Designing a Minibinder Against an Acyl-CoA Thioesterase

A phenylalanine on a loop is the lone aromatic residue in one proline-rich patch of an acyl-CoA thioesterase from Micrococcales. That patch was the target site for a 63-residue minibinder.

The target sequence: MTTPGTATEVASESPSPAARPLGEHHAVLAGDHASEWMGIGVEAVTDGHATITMTLRPEMLNGFGIAHGGMIFAFADSAFAMACNPPEGSDETMTVASGVDINFLKPGIPGRLLTAVANRRQQSGRSGIYDIQVLQSLPGGGTEVIAEFRGRSRTVAAR

The starting binder: QEYTEEEEIRAYAESAAAFYRKEYLENPDLTEEDIRRKIRRFARYMRLSEELLQEVIRRALGQ

All structures and outcomes here were computed rather than measured, reflecting how a structure prediction model judged each variant's interface. Every round changed the best design so far, called the parent.

Round 1. Tyr45→Thr replaced a ring on the binder's second helix that lay against the target's Phe64, Ile66 and Pro107. The variant was predicted to bind better and became the parent. Threonine kept contact with Phe64 and Ile66 and hydrogen-bonded to the Phe64 backbone, suggesting that a hydroxyl on a short side chain suited this loop.

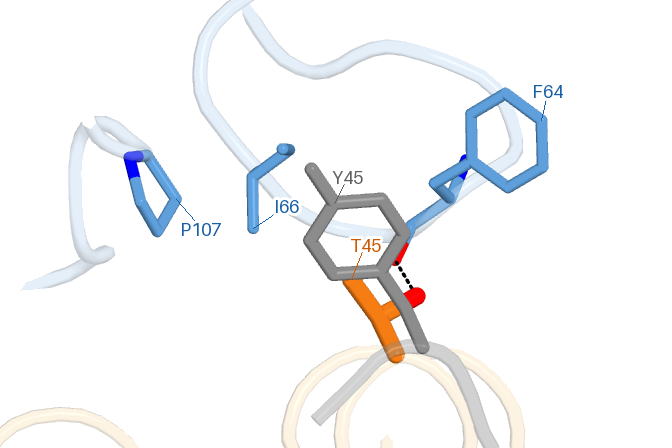
Tyr45→Thr beside the target's Phe64, Ile66 and Pro107, with the old side chain gray, the new one orange and target residues blue. Dashes in these pictures mark polar contacts in a single prediction; the text goes by what most predictions agree on, which may be fewer bonds.

Round 2. Phe19, on the binder's first helix, touched the target's Arg57, Pro58, Leu61, Pro110 and Gly111. For Phe19→Asn, the computed call was far worse. The model could not place the binder reliably, probably because a small polar amide could not cover this largely nonpolar surface.

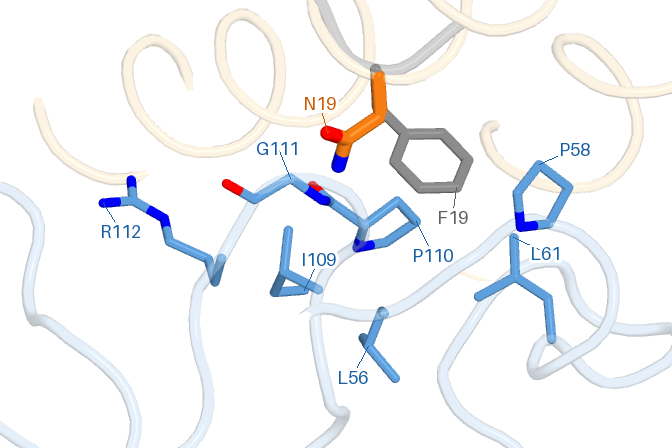
Phe19→Asn laid onto the parent's pose, near the target's Pro58, Leu61 and Pro110.

Round 3. Arg41→Thr shortened a second-helix residue that grazed the target's Gly63 and Phe64. When binding was modelled, the variant held about as strongly as the parent and was not kept. Threonine settled against Phe64, apparently to little effect.

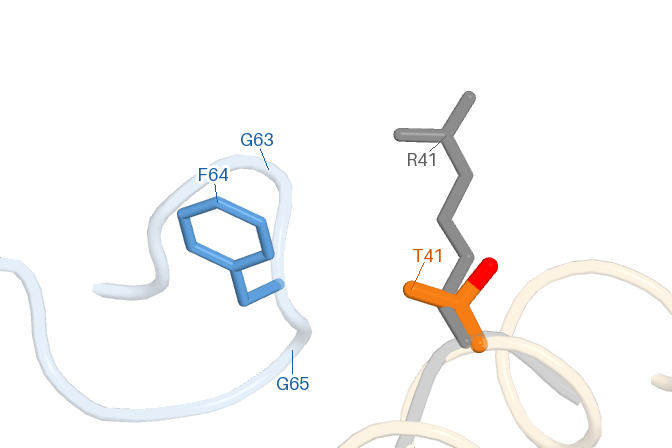
Arg41→Thr beside the target's Gly63, Phe64 and Gly65.

Round 4. Tyr20→Ser removed a first-helix ring that brushed the target's Leu61, Gly65 and Pro110. The variant was predicted to bind worse. Serine made no lasting contact, although the binder's Phe19 picked up the target's Leu56. Even light coverage by the tyrosine may have been useful.

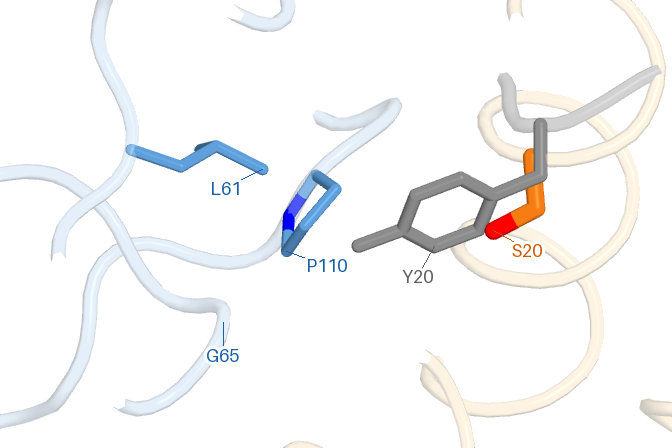
Tyr20→Ser with the target's Leu61, Gly65 and Pro110.

Round 5. On the first helix, Ser15 hydrogen-bonded to the target's Arg112 and Glu23 rested on its Pro58. For Ser15→Trp with Glu23→Ala, the prediction was far worse. No dependable pose emerged. Tryptophan may have crowded Arg112, but the changes could not be judged separately.

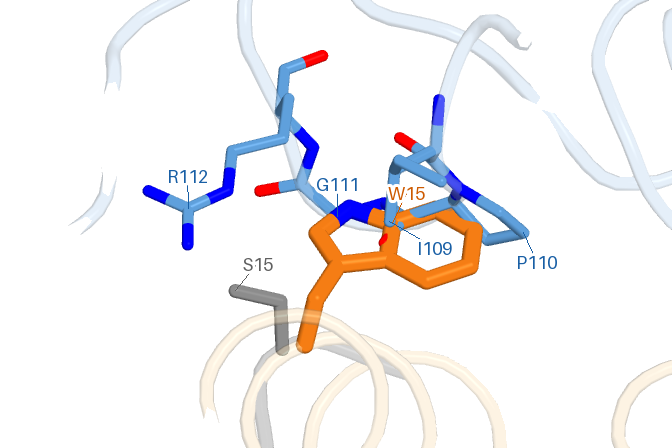
Ser15→Trp overlaid on the parent's pose, near the target's Gly111 and Arg112.

Round 6. Ala11→Ser and Arg41→Pro altered a first-helix residue touching the target's Pro139 and a second-helix residue skimming its Phe64. In the model, this variant bound more strongly than the parent, and both changes were kept. Ser11 hydrogen-bonded to the target's Arg112 and Pro41 leaned on Phe64, while the binder's Tyr12 lost its hydrogen bond to the target's Glu144. Either change, or both, could have supplied the gain.

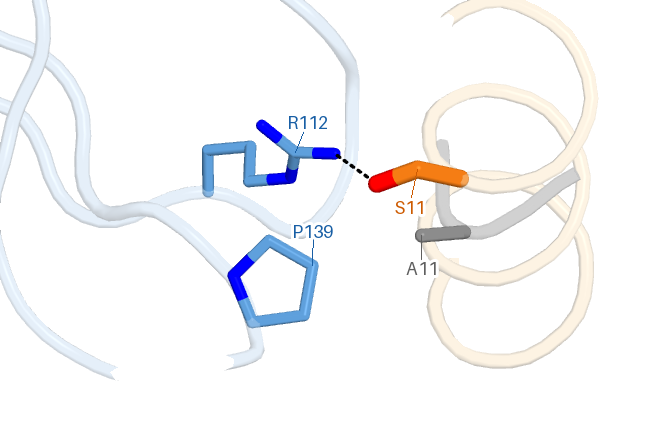
Ala11→Ser with the target's Arg112 and Pro139.

Round 7. Ala16→Val enlarged a first-helix residue that only just reached the target's Pro110. The variant was predicted to bind worse. Valine pressed on Pro110, but the binder's Phe19 lost the target's Arg57, and the binder's Phe42 lost Gly65 and Ile109. The added bulk may have propped the surfaces apart.

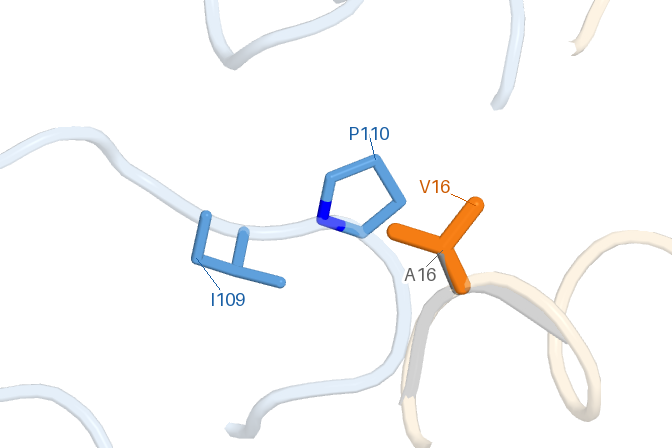
Ala16→Val beside the target's Ile109 and Pro110.

Round 8. Tyr12, on the first helix, lay against the target's Ile109 and Arg112. For Tyr12→Phe, the computed call was worse. The ring kept Ile109 but lost Arg112. The bond to Glu144 was already gone in the parent, so the hydroxyl perhaps helped by orienting the ring among polar neighbors.

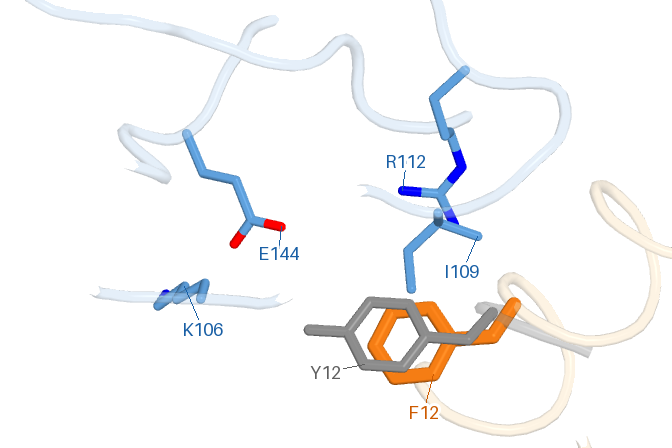
Tyr12→Phe among the target's Lys106, Ile109, Arg112 and Glu144.

Round 9. Glu8→Phe and Glu23→Lys replaced two first-helix acids, the former near the target's like-charged Glu144 and the latter on its Pro58. Modelled binding was far weaker than the parent's. With no trustworthy pose, neither change could be singled out, and any relief of charge repulsion was apparently outweighed.

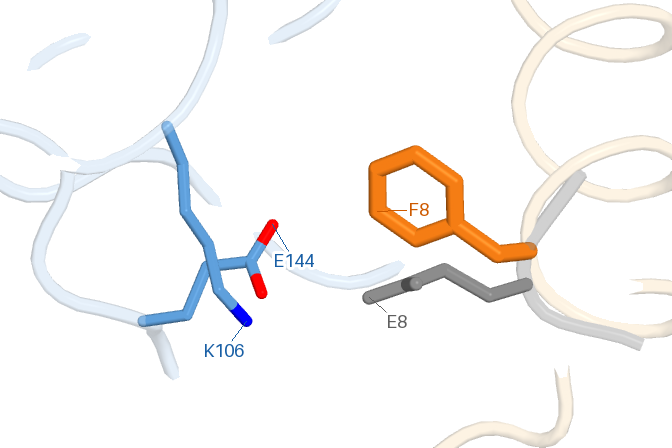
Glu8→Phe laid onto the parent's pose, with the target's Lys106 and Glu144.

Round 10. Met46→Phe changed a second-helix residue that touched the target's Pro107 and Ile109. The variant was predicted to bind better and became the parent. Phenylalanine kept those partners and reached Ile66, while the binder's Ala16 gained a backbone hydrogen bond with the target's Pro110. A broad, rigid ring probably filled this nonpolar space better than a flexible chain.

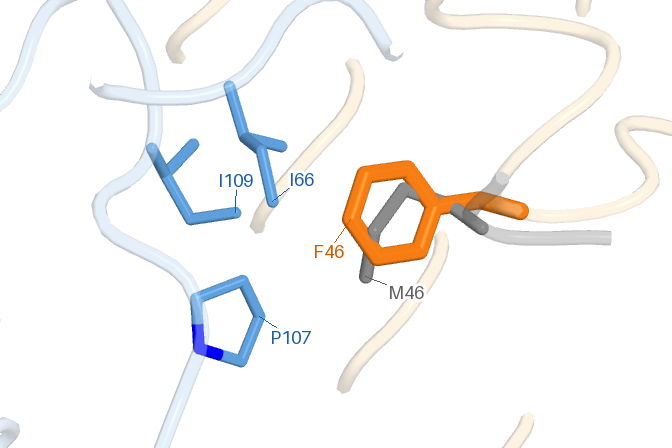
Met46→Phe among the target's Ile66, Pro107 and Ile109.

Round 11. The binder's Thr45 hydrogen-bonded to the backbone of the target's Phe64. For Thr45→Ile, the prediction was worse. Isoleucine lay against Phe64, and the binder's Phe42 gained a backbone bond to that residue, but several first-helix contacts slipped. Since both side chains branch alike, the missing hydroxyl was the likely cause.

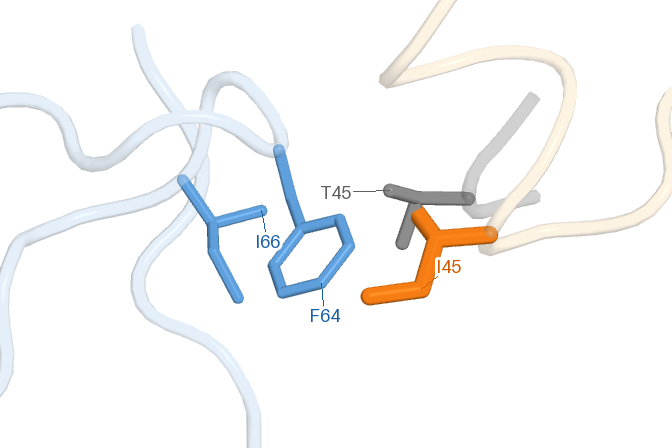
Thr45→Ile beside the target's Phe64 and Ile66.

Round 12. Tyr12→Trp enlarged the binder ring resting on the target's Ile109 and Arg112. In the model, the variant bound far less strongly than the parent. Tryptophan touched Pro107 and Ile109 but left Arg112. Phenylalanine had lost that same contact, suggesting that tyrosine's shape and polar tip both mattered.

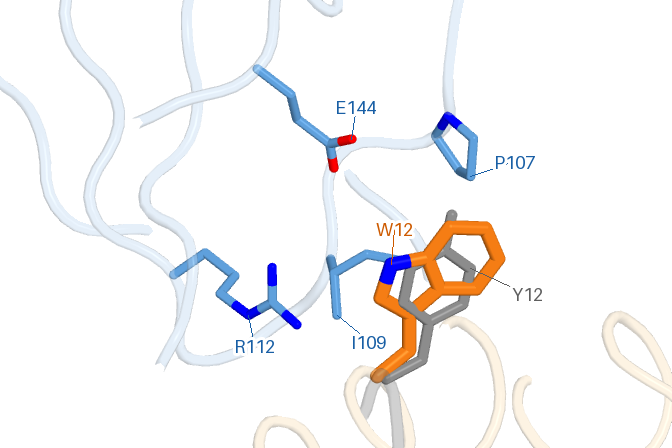
Tyr12→Trp with the target's Pro107, Ile109, Arg112 and Glu144.

Round 13. Ser11→Phe replaced a hydrogen-bond partner of the target's Arg112, and Phe42→Tyr altered a second-helix ring sitting on its Pro110. The variant was predicted to bind far worse. The model settled on no reliable arrangement, and either the bulky replacement for serine or the added hydroxyl could have been responsible.

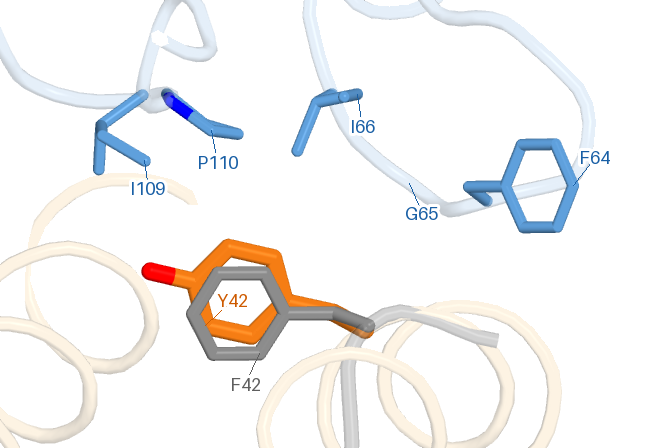
Phe42→Tyr near the target's Phe64, Ile66, Ile109 and Pro110.

Round 14. The binder's loop residues Glu2 and Leu48 had no sustained contact with the target. For Glu2→Asp with Leu48→Tyr, the computed call was worse. Neither newcomer engaged the target, yet the binder's Tyr12, Ala16 and Pro41 lost contacts. How the loop changes caused this was unclear.

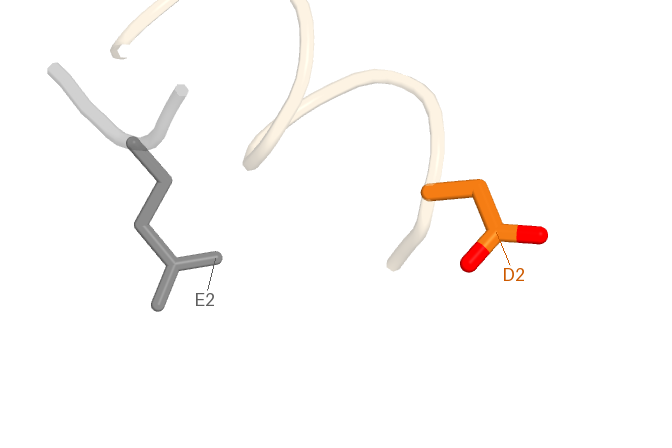
Glu2→Asp with the old binder laid onto the new pose and no target residue near enough to draw.

Round 15. Phe46→Ile removed the binder ring spanning the target's Ile66, Pro107 and Ile109. Modelled binding was far weaker than the parent's. Isoleucine merely grazed Ile109. Being nonpolar was apparently not enough, since methionine and phenylalanine had both offered more reach.

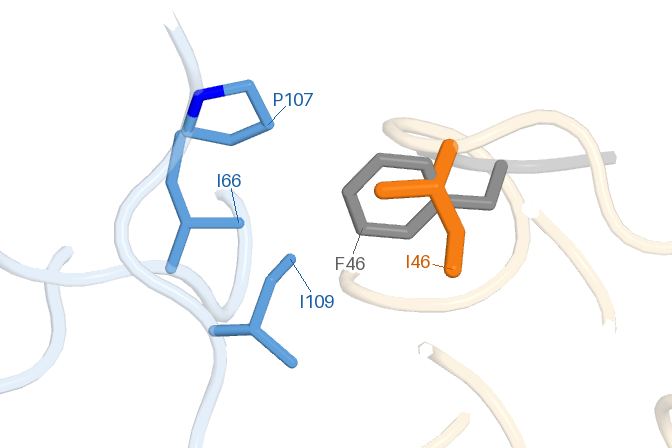
Phe46→Ile among the target's Ile66, Pro107 and Ile109.

Round 16. Thr45→Tyr restored the binder's original residue where threonine bonded to the backbone of the target's Phe64. The variant was predicted to bind worse. Tyrosine covered Phe64 and Ile66 without making that bond, and first-helix contacts were lost. Its hydroxyl probably sat too far out to do threonine's job.

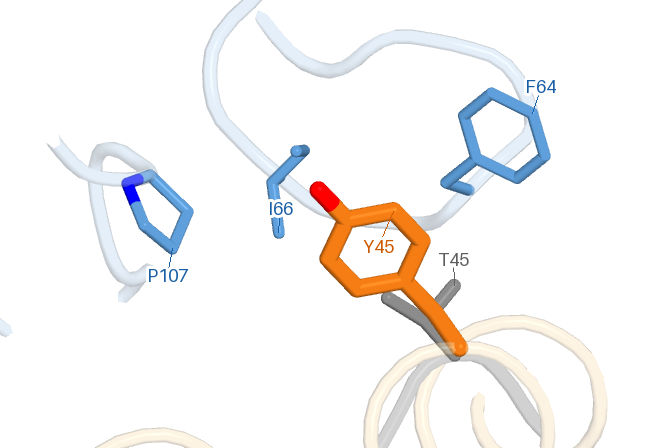
Thr45→Tyr beside the target's Phe64, Ile66 and Pro107.

Round 17. The binder's Phe42 rested on the target's Pro110. For Phe42→Tyr alone, the prediction was far worse. Tyrosine added contacts with Gly65 and Ile109, but the binder's Glu8 lost its salt bridge to the target's Lys106, and Tyr12 left the target's Arg112. Accommodating the hydroxyl may have shifted the binder, which could also help explain round 13.

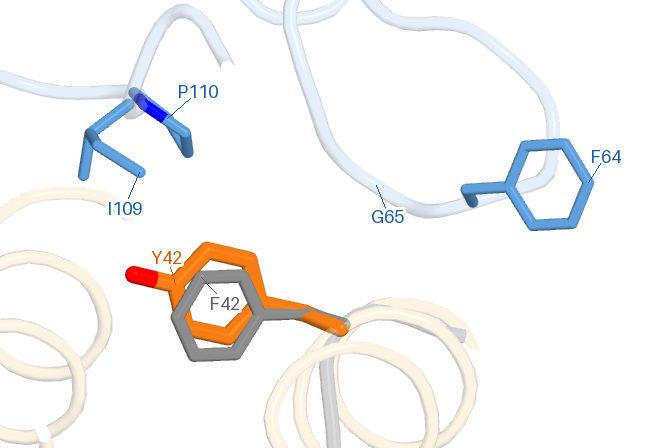
Phe42→Tyr with the target's Phe64, Gly65, Ile109 and Pro110.

Round 18. Phe19→Glu put a charge where the binder's ring met the target's Leu56, Arg57, Pro58, Leu61, Pro110 and Gly111. The variant was expected to bind far less strongly than the parent. No convincing pose was found. Despite the nearby arginine, burying an acid here was probably costly.

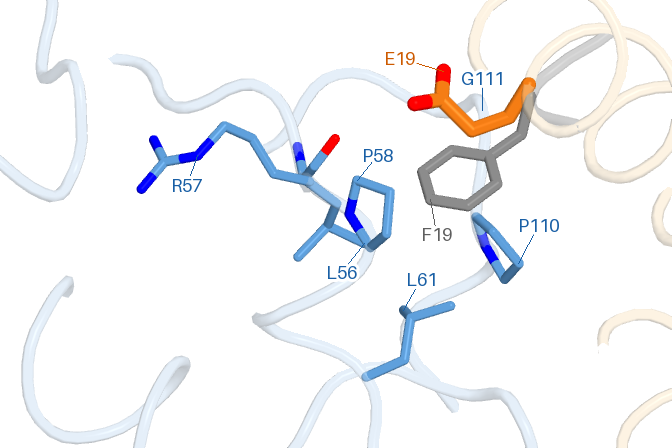
Phe19→Glu overlaid on the parent's pose, near the target's Arg57, Leu61 and Pro110.

Round 19. Phe19→Ile put a branched nonpolar side chain in the same spot, between the target's Leu61 and Pro110 loops. The variant was predicted to bind far worse, and its placement was uncertain. With polar, charged and aliphatic replacements all faring badly, the broad, flat ring itself seemed important.

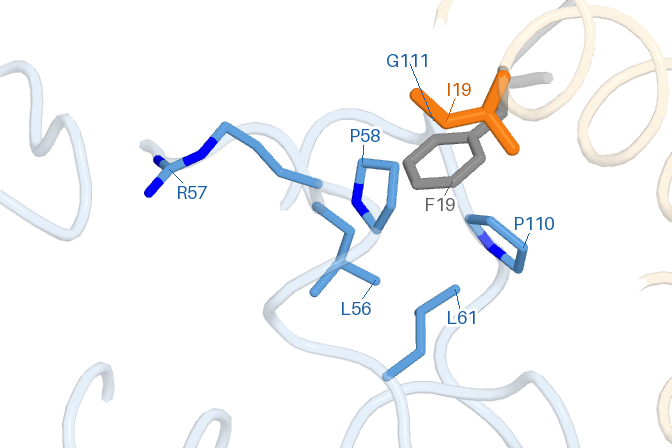
Phe19→Ile among the target's Leu56, Pro58, Leu61 and Pro110.

The best design came from round 10 and carried Ala11→Ser, Arg41→Pro, Tyr45→Thr and Met46→Phe. It was predicted to bind far better than the starting binder, with a confidently modelled interface.

Its sequence: QEYTEEEEIRSYAESAAAFYRKEYLENPDLTEEDIRRKIRPFARTFRLSEELLQEVIRRALGQ

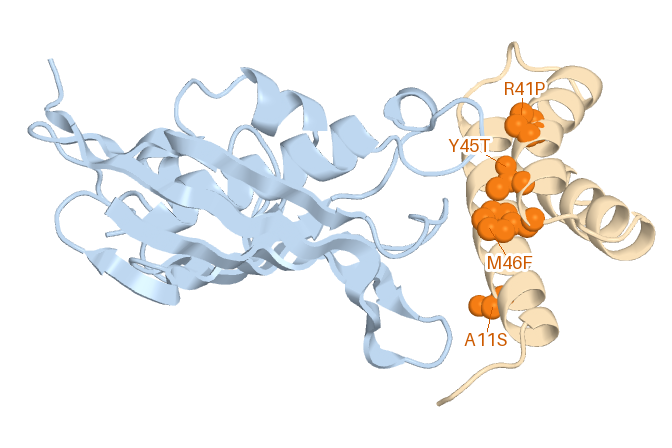
The final complex, with the target pale blue, the binder pale orange and side chains that differ from the start as orange spheres.

For this target, the predictions favored an aromatic core on the binder. Phe19 bridged the target's Leu61 and Pro110 loops, Phe42 sat on its Pro110, Phe46 spanned its Ile66, Pro107 and Ile109, and Tyr12 lay along its Ile109 and Arg112.

Around that core, they favored small hydrogen-bonding side chains, most clearly the binder's Thr45 against the backbone of the target's Phe64. The binder's Ser11 and Ser15 bonded to the target's Arg112, and its Pro41 met Phe64, though none of these was tested alone. Binder position 16 did better as alanine than valine, and position 20 as tyrosine than serine.

The predictions argued against removing the binder's rings at 19 or 46, adding a hydroxyl at 42, exchanging Tyr12 for another aromatic, or enlarging 16 or 45. An extra local contact was often a poor trade when contacts elsewhere slipped away.